Covering a protein surface that mixes nonpolar, polar and charged groups is a chemical trade. Burying a nonpolar side chain is usually favorable, while stripping water from a charge is costly unless a partner takes the water's place. The site examined here, formed mostly by strands and loops of a ThiS family protein from Pseudomonadota, posed that problem for an 89-residue helical minibinder. All structures and outcomes below are a structural model's predictions, plausible but never checked by experiment.

Target sequence: MCSDQAADTVAAGQETIRLQIKLFASLHVYLPAGAERNEVTAEYPAGITPNALLAELGVPREMAHLVLRNGVYIKPGERDQPVLVDGDAFAVWPPVAGG

Starting binder sequence: QHLSLRELLQKIVDMVIKLVKGGEVEKAIEELVKKTKKLLKKASPKDRKKVKKFAAFTRTMLNSLKEGEISSDEFIKALKGAIIVLLED

Computed backbone of the complex, before any changes:
Amino acid sequence: MCSDQAADTVAAGQETIRLQIKLFASLHVYLPAGAERNEVTAEYPAGITPNALLAELGVPREMAHLVLRNGVYIKPGERDQPVLVDGDAFAVWPPVAGG
Amino acid sequence: QHLSLRELLQKIVDMVIKLVKGGEVEKAIEELVKKTKKLLKKASPKDRKKVKKFAAFTRTMLNSLKEGEISSDEFIKALKGAIIVLLED
């Protein structure tokens, strides 16, 4: 009996997660082509932070006013933490231009 | 009990949520405008800016709900987050 499987050592985090990205109002311009209803599902490295995800999307930090994980507000101080997991919804609303 | 700006805005949030849950989105817009206009008349210059931002953002979200871009559940969650963001400023 020959085991061709590599030892079950944890390789450096090369896994991806799937996130449902929702960018509302003026932010829809940052969605990739083919997005529908202000949303797209895409894969990202496991452990990606909210701020890293915004950077990958090209959304400037000052345009990410309301940031939600599964409808729960992510405070700015938590956006450098790896809070996103496979299957999460990541939603962003921009600042509203004041009158 | 003290009615701070936070508490007054929270009361408006609760009213909007109740109306949205009842399917009365147009009435929610009307009441938002009415209640925030009343707050603006009495607000300090600093608080006036916060009330204007709250009203504009909430109205944008209500329009998105009216146009079917978001569900009522998504709207309610976003509105609860928006009041938190406003009060952090």

Each design was made from the incumbent, the best binder up to that point, and compared with it. The first incumbent was the starting binder, which could not be placed on the target with confidence.

## Design 1: I70V and E74Q

The predicted call on I70V with E74Q was worse. The first replacement shortened a nonpolar side chain in a binder loop, and the second removed a negative charge from helix 4. Neither binder had a reliable pose, so contacts could not explain the difference. The starting sequence stayed.

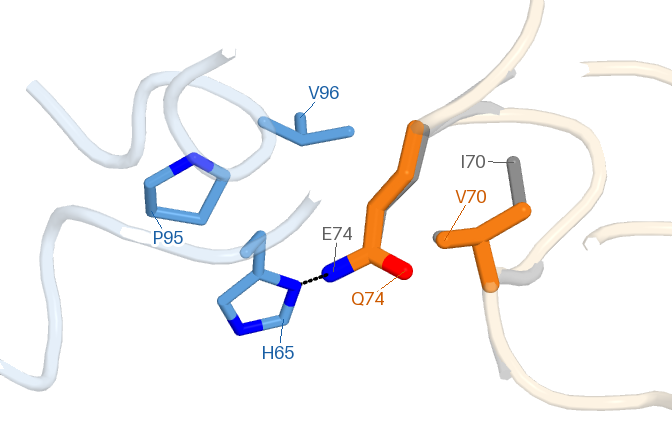
I70V and E74Q near target His65, Pro95 and Val96, with the old binder laid onto the new pose, old side chains in gray, new ones in orange and target residues in blue. The close-ups each come from a single predicted structure, whose polar contacts are dashed; the description keeps to bonds found in a majority of the models.

## Design 2: T60M and I70E

In the model, the variant carrying T60M and I70E seemed to bind more strongly than the incumbent. It also took up a defined pose. Binder Met60, in helix 3, lay against target Ala25, Trp93, Pro94 and Val96, while binder Glu70 reached from its loop to target Phe24 and Trp93.

Methionine is longer, more flexible and more at home in a helix than threonine, which plausibly suited this nonpolar patch. The replacements came together, however, so neither could be credited alone. Both were carried forward.

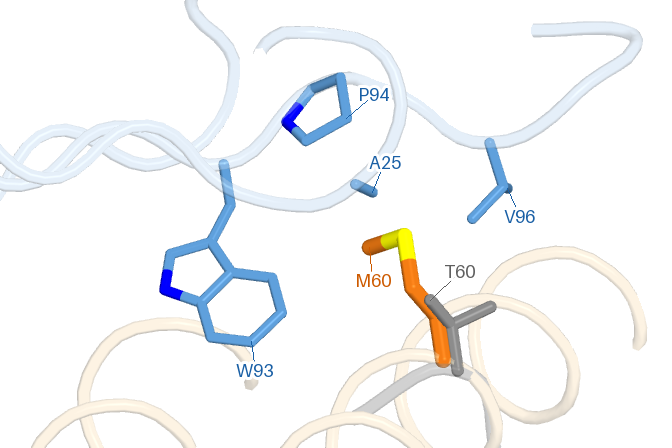
T60M among target Ala25, Trp93, Pro94 and Val96.

## Design 3: K53V and M60T

The entry for K53V with M60T showed a strongly unfavorable predicted effect on binding. In the incumbent, both helix 3 residues had touched target Val96, and Met60 had also covered target Ala25, Trp93 and Pro94. With short, branched side chains at both positions, the binder no longer had a dependable placement. This fitted a role for the methionine, although losing binder Lys53 could also have mattered. The pair was dropped.

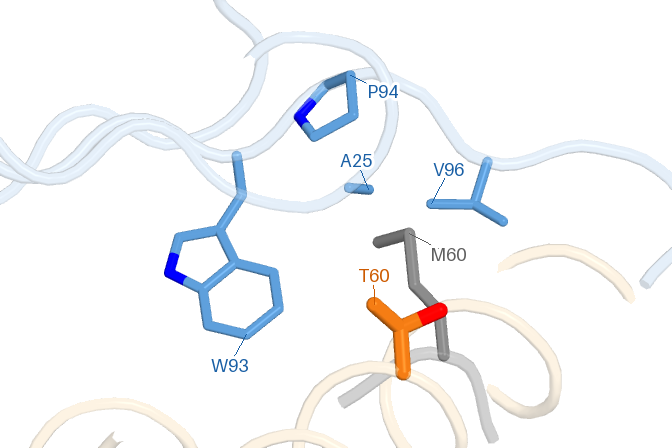
M60T with target Ala25, Trp93, Pro94 and Val96.

## Design 4: F57L

F57L in the binder was predicted to leave binding about as it was. Phe57, in helix 3, had rested on target Leu66, Trp93 and Val96, whereas leucine kept only Val96. The lost contacts carried no evident cost, suggesting that a fairly large nonpolar side chain could serve here without an aromatic ring. With nothing gained, Phe57 was retained.

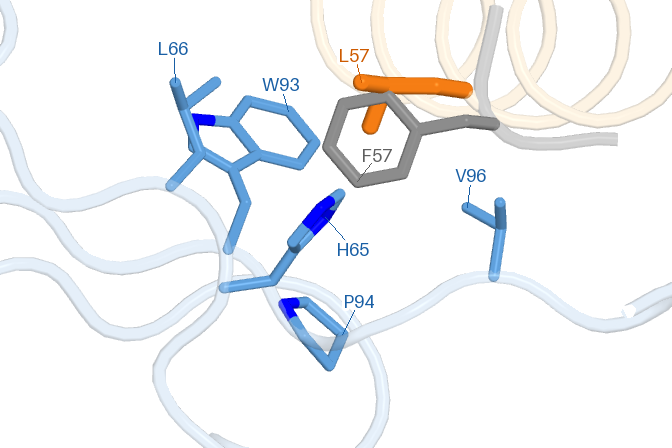
F57L beside target His65, Leu66, Trp93, Pro94 and Val96.

## Design 5: E70F

E70F likely made a tighter binder than the incumbent, according to the model. Both the old and new loop residues met target Phe24 and Trp93, but phenylalanine offered these aromatic partners a ring in place of a carboxylate, probably making burial more favorable. Next door, binder Glu69 gained contacts with target Phe24 and Asn38. The replacement was kept.

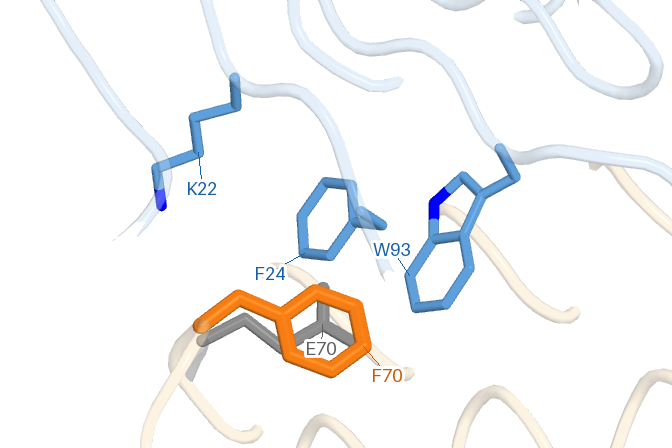
E70F with target Lys22, Phe24 and Trp93.

## Design 6: E67D and E88F

Following E67D and E88F, predicted affinity fell sharply relative to the incumbent. Binder Glu67, in helix 3, had only grazed target Arg37, and Asp67 formed a backbone hydrogen bond with it. In the binder's terminal loop, Glu88 had brushed target Tyr73, Lys75 and Pro76, while Phe88 found no lasting partner. Binder Met60 also lost touch with target Pro94.

An unpartnered ring and disturbed packing may have outweighed the new hydrogen bond, but the replacements were not tested separately. Neither was adopted.

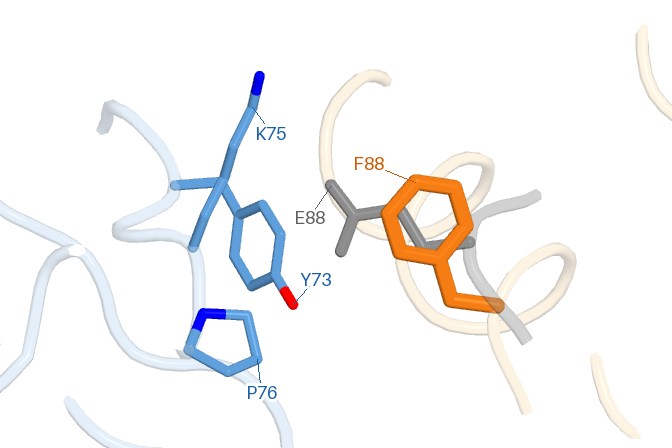
E88F near target Tyr73, Lys75 and Pro76.

## Design 7: E74D

For E74D, the computed call was far worse. Glu74, in binder helix 4, had formed a salt bridge with Lys22 on a target strand. Aspartate lay against target Gly71 instead, and binder Glu69 lost its contact with target Phe24. The charge was unchanged, so the likely problem was reach, since aspartate is shorter by one methylene group. Glu74 remained.

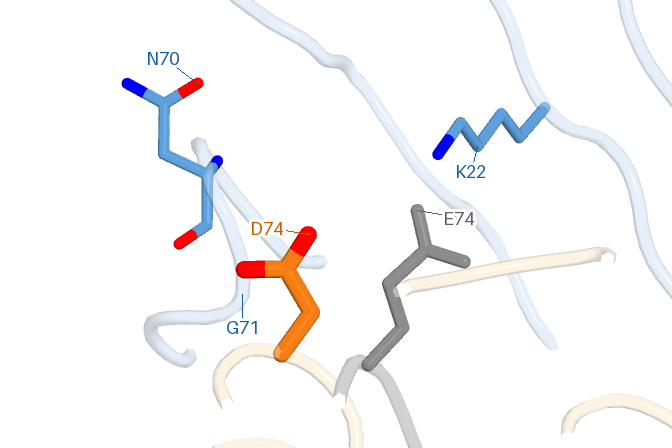
E74D with target Lys22, Asn70 and Gly71.

## Design 8: E74Q

The modelled E74Q variant appeared to bind much less strongly than the incumbent. The salt bridge to target Lys22 disappeared, and binder Gln74 made no persistent contact. Glutamine has about the length of glutamate without its charge. Taken with the aspartate result, this suggested that the position needed both reach and a negative charge. The incumbent stood.

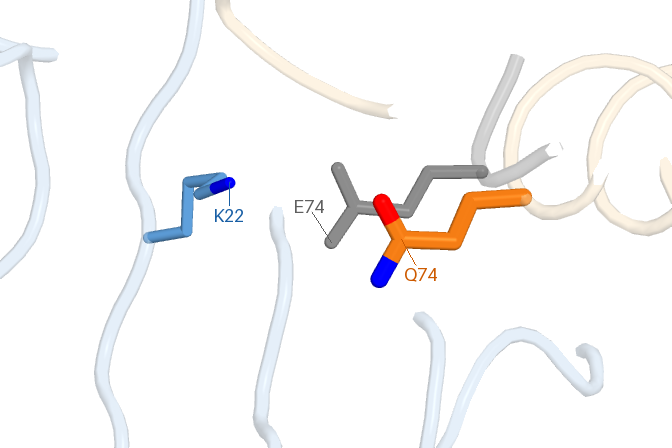
E74Q and target Lys22.

## Design 9: I84F

The computed effect entered for I84F was unfavorable for binding. Ile84, in binder helix 4, had leaned on target Tyr73. Phenylalanine held no stable contact with the target, and binder Ser64 came away from target Trp93. A nearby tyrosine did not guarantee ring stacking, perhaps because the larger, flat side chain could not fit where isoleucine had. Ile84 was kept.

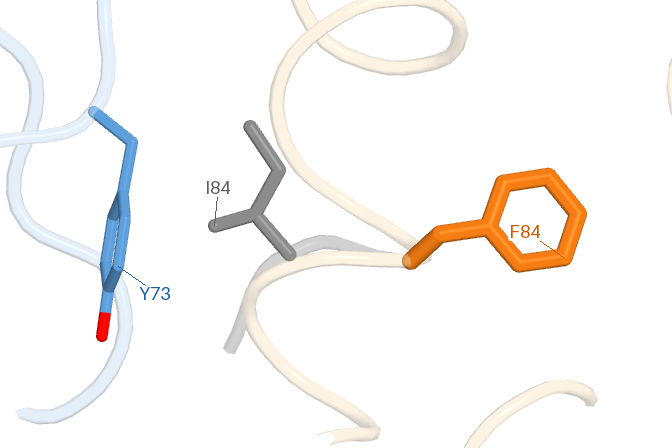
I84F and target Tyr73.

## Design 10: F57V and E74K

Together, F57V and E74K in the binder were predicted to weaken binding greatly. In this incumbent, Phe57 had contacted target His65, Leu66, Trp93 and Val96, and Glu74 had paired with target Lys22. The variant's position on the target was too uncertain to assign contacts.

Valine reduced the nonpolar bulk on helix 3, and lysine put a positive charge where helix 4 had faced another. Either could have contributed, and both were discarded.

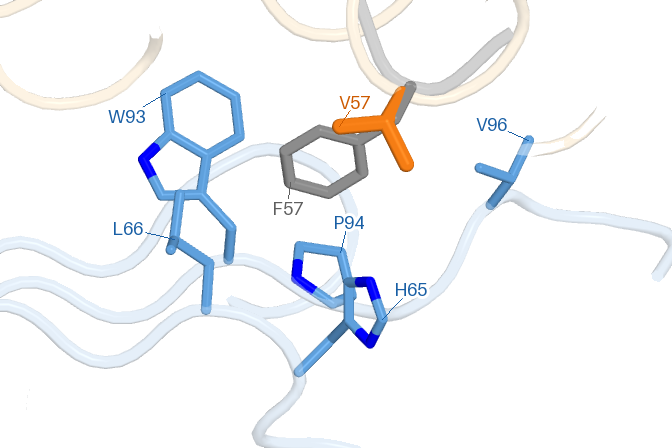
F57V near target His65, Leu66, Trp93, Pro94 and Val96, with the variant laid onto the earlier design's pose.

## Design 11: M61V and E69W

M61V with E69W was expected to give a much looser binder than the incumbent. Binder Met61, in helix 3, had touched target Trp93, and binder Glu69 had lain against target Phe24 and Asn38. No trustworthy pose remained after the replacements. Valine may have been too short, or tryptophan too bulky for the loop, but their effects could not be separated. The incumbent was unchanged.

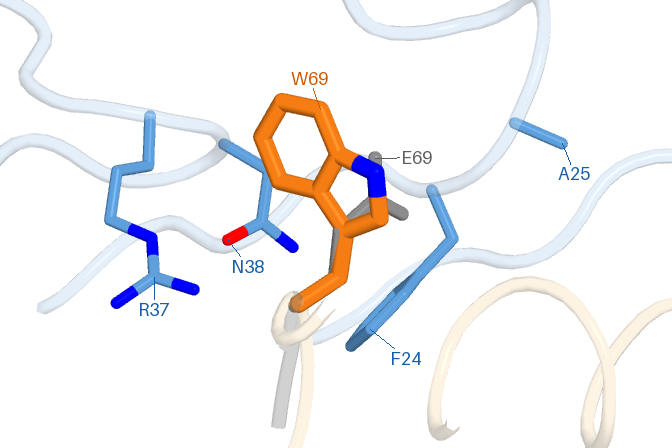
E69W near target Phe24, Ala25, Arg37 and Asn38, with the variant superimposed on the earlier design's pose.

## Design 12: L86Y

After L86Y, computed affinity rose greatly over that of the incumbent. Leu86, in binder helix 4, had made no consistent contact with the target. Tyrosine both packed against target His65 and formed a hydrogen bond with it. A ring tipped with a hydroxyl group plausibly suited histidine, which is itself both aromatic and polar. Tyr86 joined the incumbent.

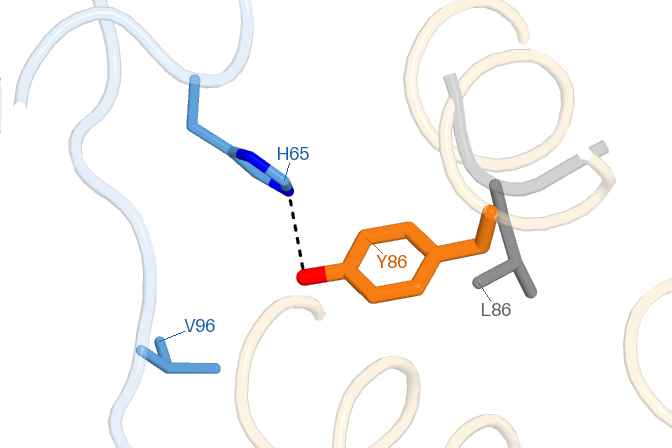
L86Y with target His65 and Val96.

## Design 13: D89Q

The model's call on D89Q was no appreciable difference. Neither aspartate nor glutamine at the binder's last position engaged the target steadily, which probably explained why removing this charge mattered so little. Asp89 was left in place.

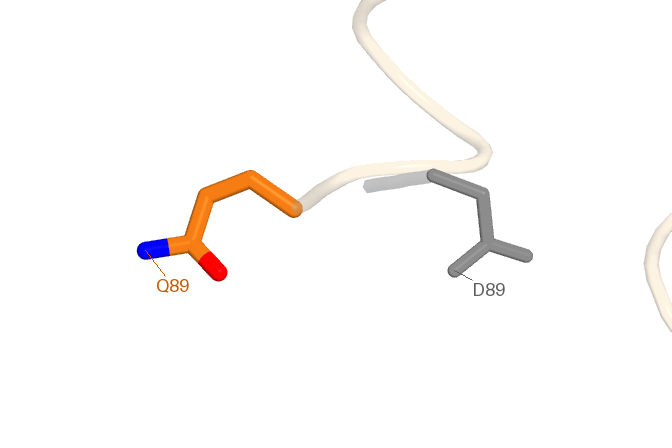
D89Q, with the old binder laid onto the new pose and no target residue close enough to be drawn.

## Design 14: F70W

The F70W variant seemed, by prediction, to bind far less strongly than the incumbent. Tryptophan still met target Phe24 and Trp93, as phenylalanine had, but neighboring interactions suffered. Binder Ser64 and Glu69 both lost contact with target Phe24, and Glu69 also lost its backbone hydrogen bond to target Lys22. The larger ring may have kept its own partners by displacing the loop around it. Phe70 stayed.

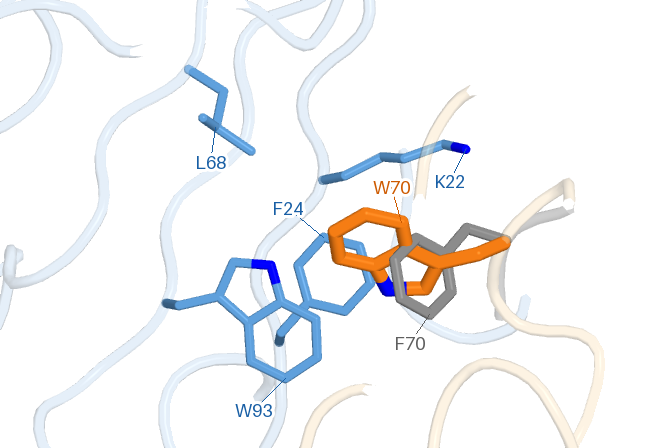
F70W among target Lys22, Phe24, Leu68 and Trp93.

## Design 15: F57D

The predicted effect of F57D was entered as highly unfavorable for binding. Binder Asp57 hydrogen-bonded to target His65, replacing the packing of phenylalanine against target His65, Leu66, Trp93 and Val96. Elsewhere, binder Met61 gained contact with target Leu66, and binder Glu88 formed a salt bridge with target Lys75. The binder's loop lost the backbone hydrogen bond from Gly68 to target Arg37 and the hydrogen bond from Glu69 to target His28.

Because leucine had been tolerated earlier, the likely cost was exchanging nonpolar bulk for a charge on a largely nonpolar surface. The new contacts did not compensate, and the replacement was rejected.

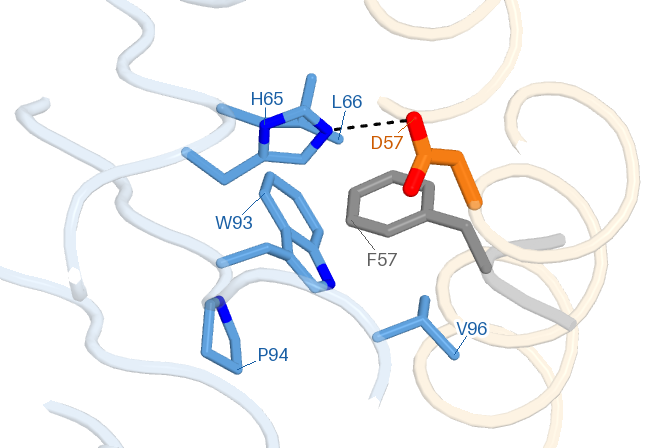
F57D beside target His65, Leu66, Trp93, Pro94 and Val96.

## Design 16: A56L and V85L

A56L with V85L likely tightened modelled binding relative to the incumbent. In binder helix 3, Leu56 touched target Val96, as alanine had. In helix 4, Leu85 kept valine's contacts with target His65 and Tyr73 and extended to target Leu66. Binder Phe57 no longer touched target His65, and binder Tyr86 lost its hydrogen bond to that residue while still resting against it.

Fuller nonpolar packing, or leucine's greater preference for helices than valine's, may have outweighed those losses. Neither replacement was isolated, and both were kept.

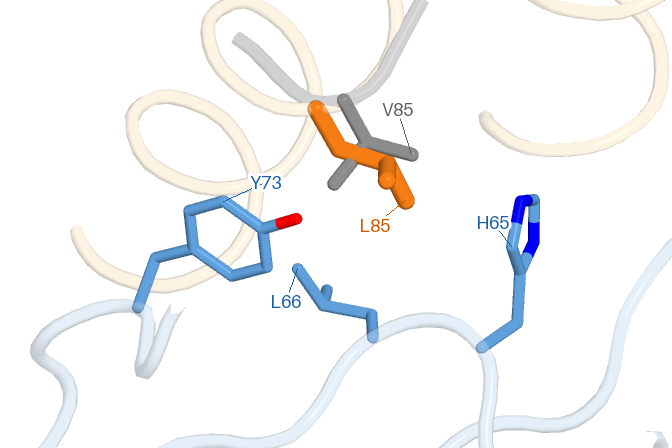
V85L with target His65, Leu66 and Tyr73.

## The final binder and the target's preferences

Design 16 was the best overall. It carried A56L, T60M, I70F, V85L and L86Y relative to the start, ranked far above that sequence, and had a confidently predicted interface.

Final binder sequence: QHLSLRELLQKIVDMVIKLVKGGEVEKAIEELVKKTKKLLKKASPKDRKKVKKFALFTRMMLNSLKEGEFSSDEFIKALKGAIILYLED

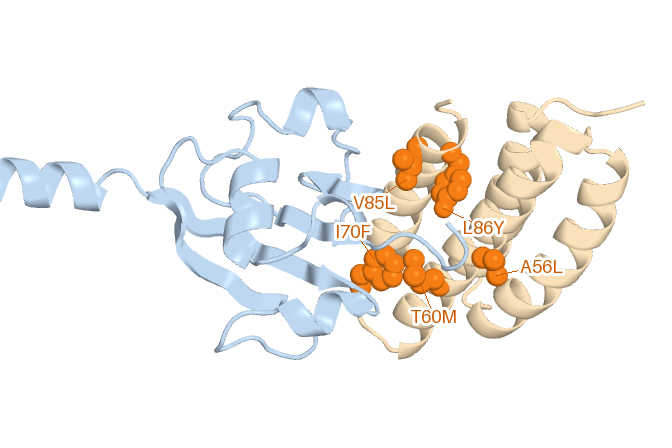
The whole final complex, with the target in pale blue, the binder in pale orange and side chains that differ from the start as orange spheres.

The predictions favored nonpolar coverage of the patch around target Trp93 and Val96, supplied by binder Leu56, Phe57, Met60 and Met61 on helix 3. Position 57 accepted leucine when tested, but not aspartate. At binder position 70, phenylalanine suited target Phe24 and Trp93 better than glutamate or tryptophan did. On helix 4, binder Ile84, Leu85 and Tyr86 together covered target His65, Leu66 and Tyr73, with tyrosine strongly preferred to leucine at position 86.

The clearest polar preference was for glutamate at binder position 74, opposite target Lys22. Modelled hydrogen bonds also linked binder Lys53 to the backbone of target Gly99, binder Gly68 to target Arg37, binder Glu69 to target Lys22 and His28, and binder Glu88 to target Tyr73, though none of these positions was tested alone.

Within the binder, the predictions argued against shortening or neutralizing Glu74, placing a carboxylate at position 57, and enlarging Phe70 to tryptophan or Ile84 to phenylalanine. They favored nonpolar and aromatic side chains sized to the available space, together with an acid long enough to reach the target's lysine.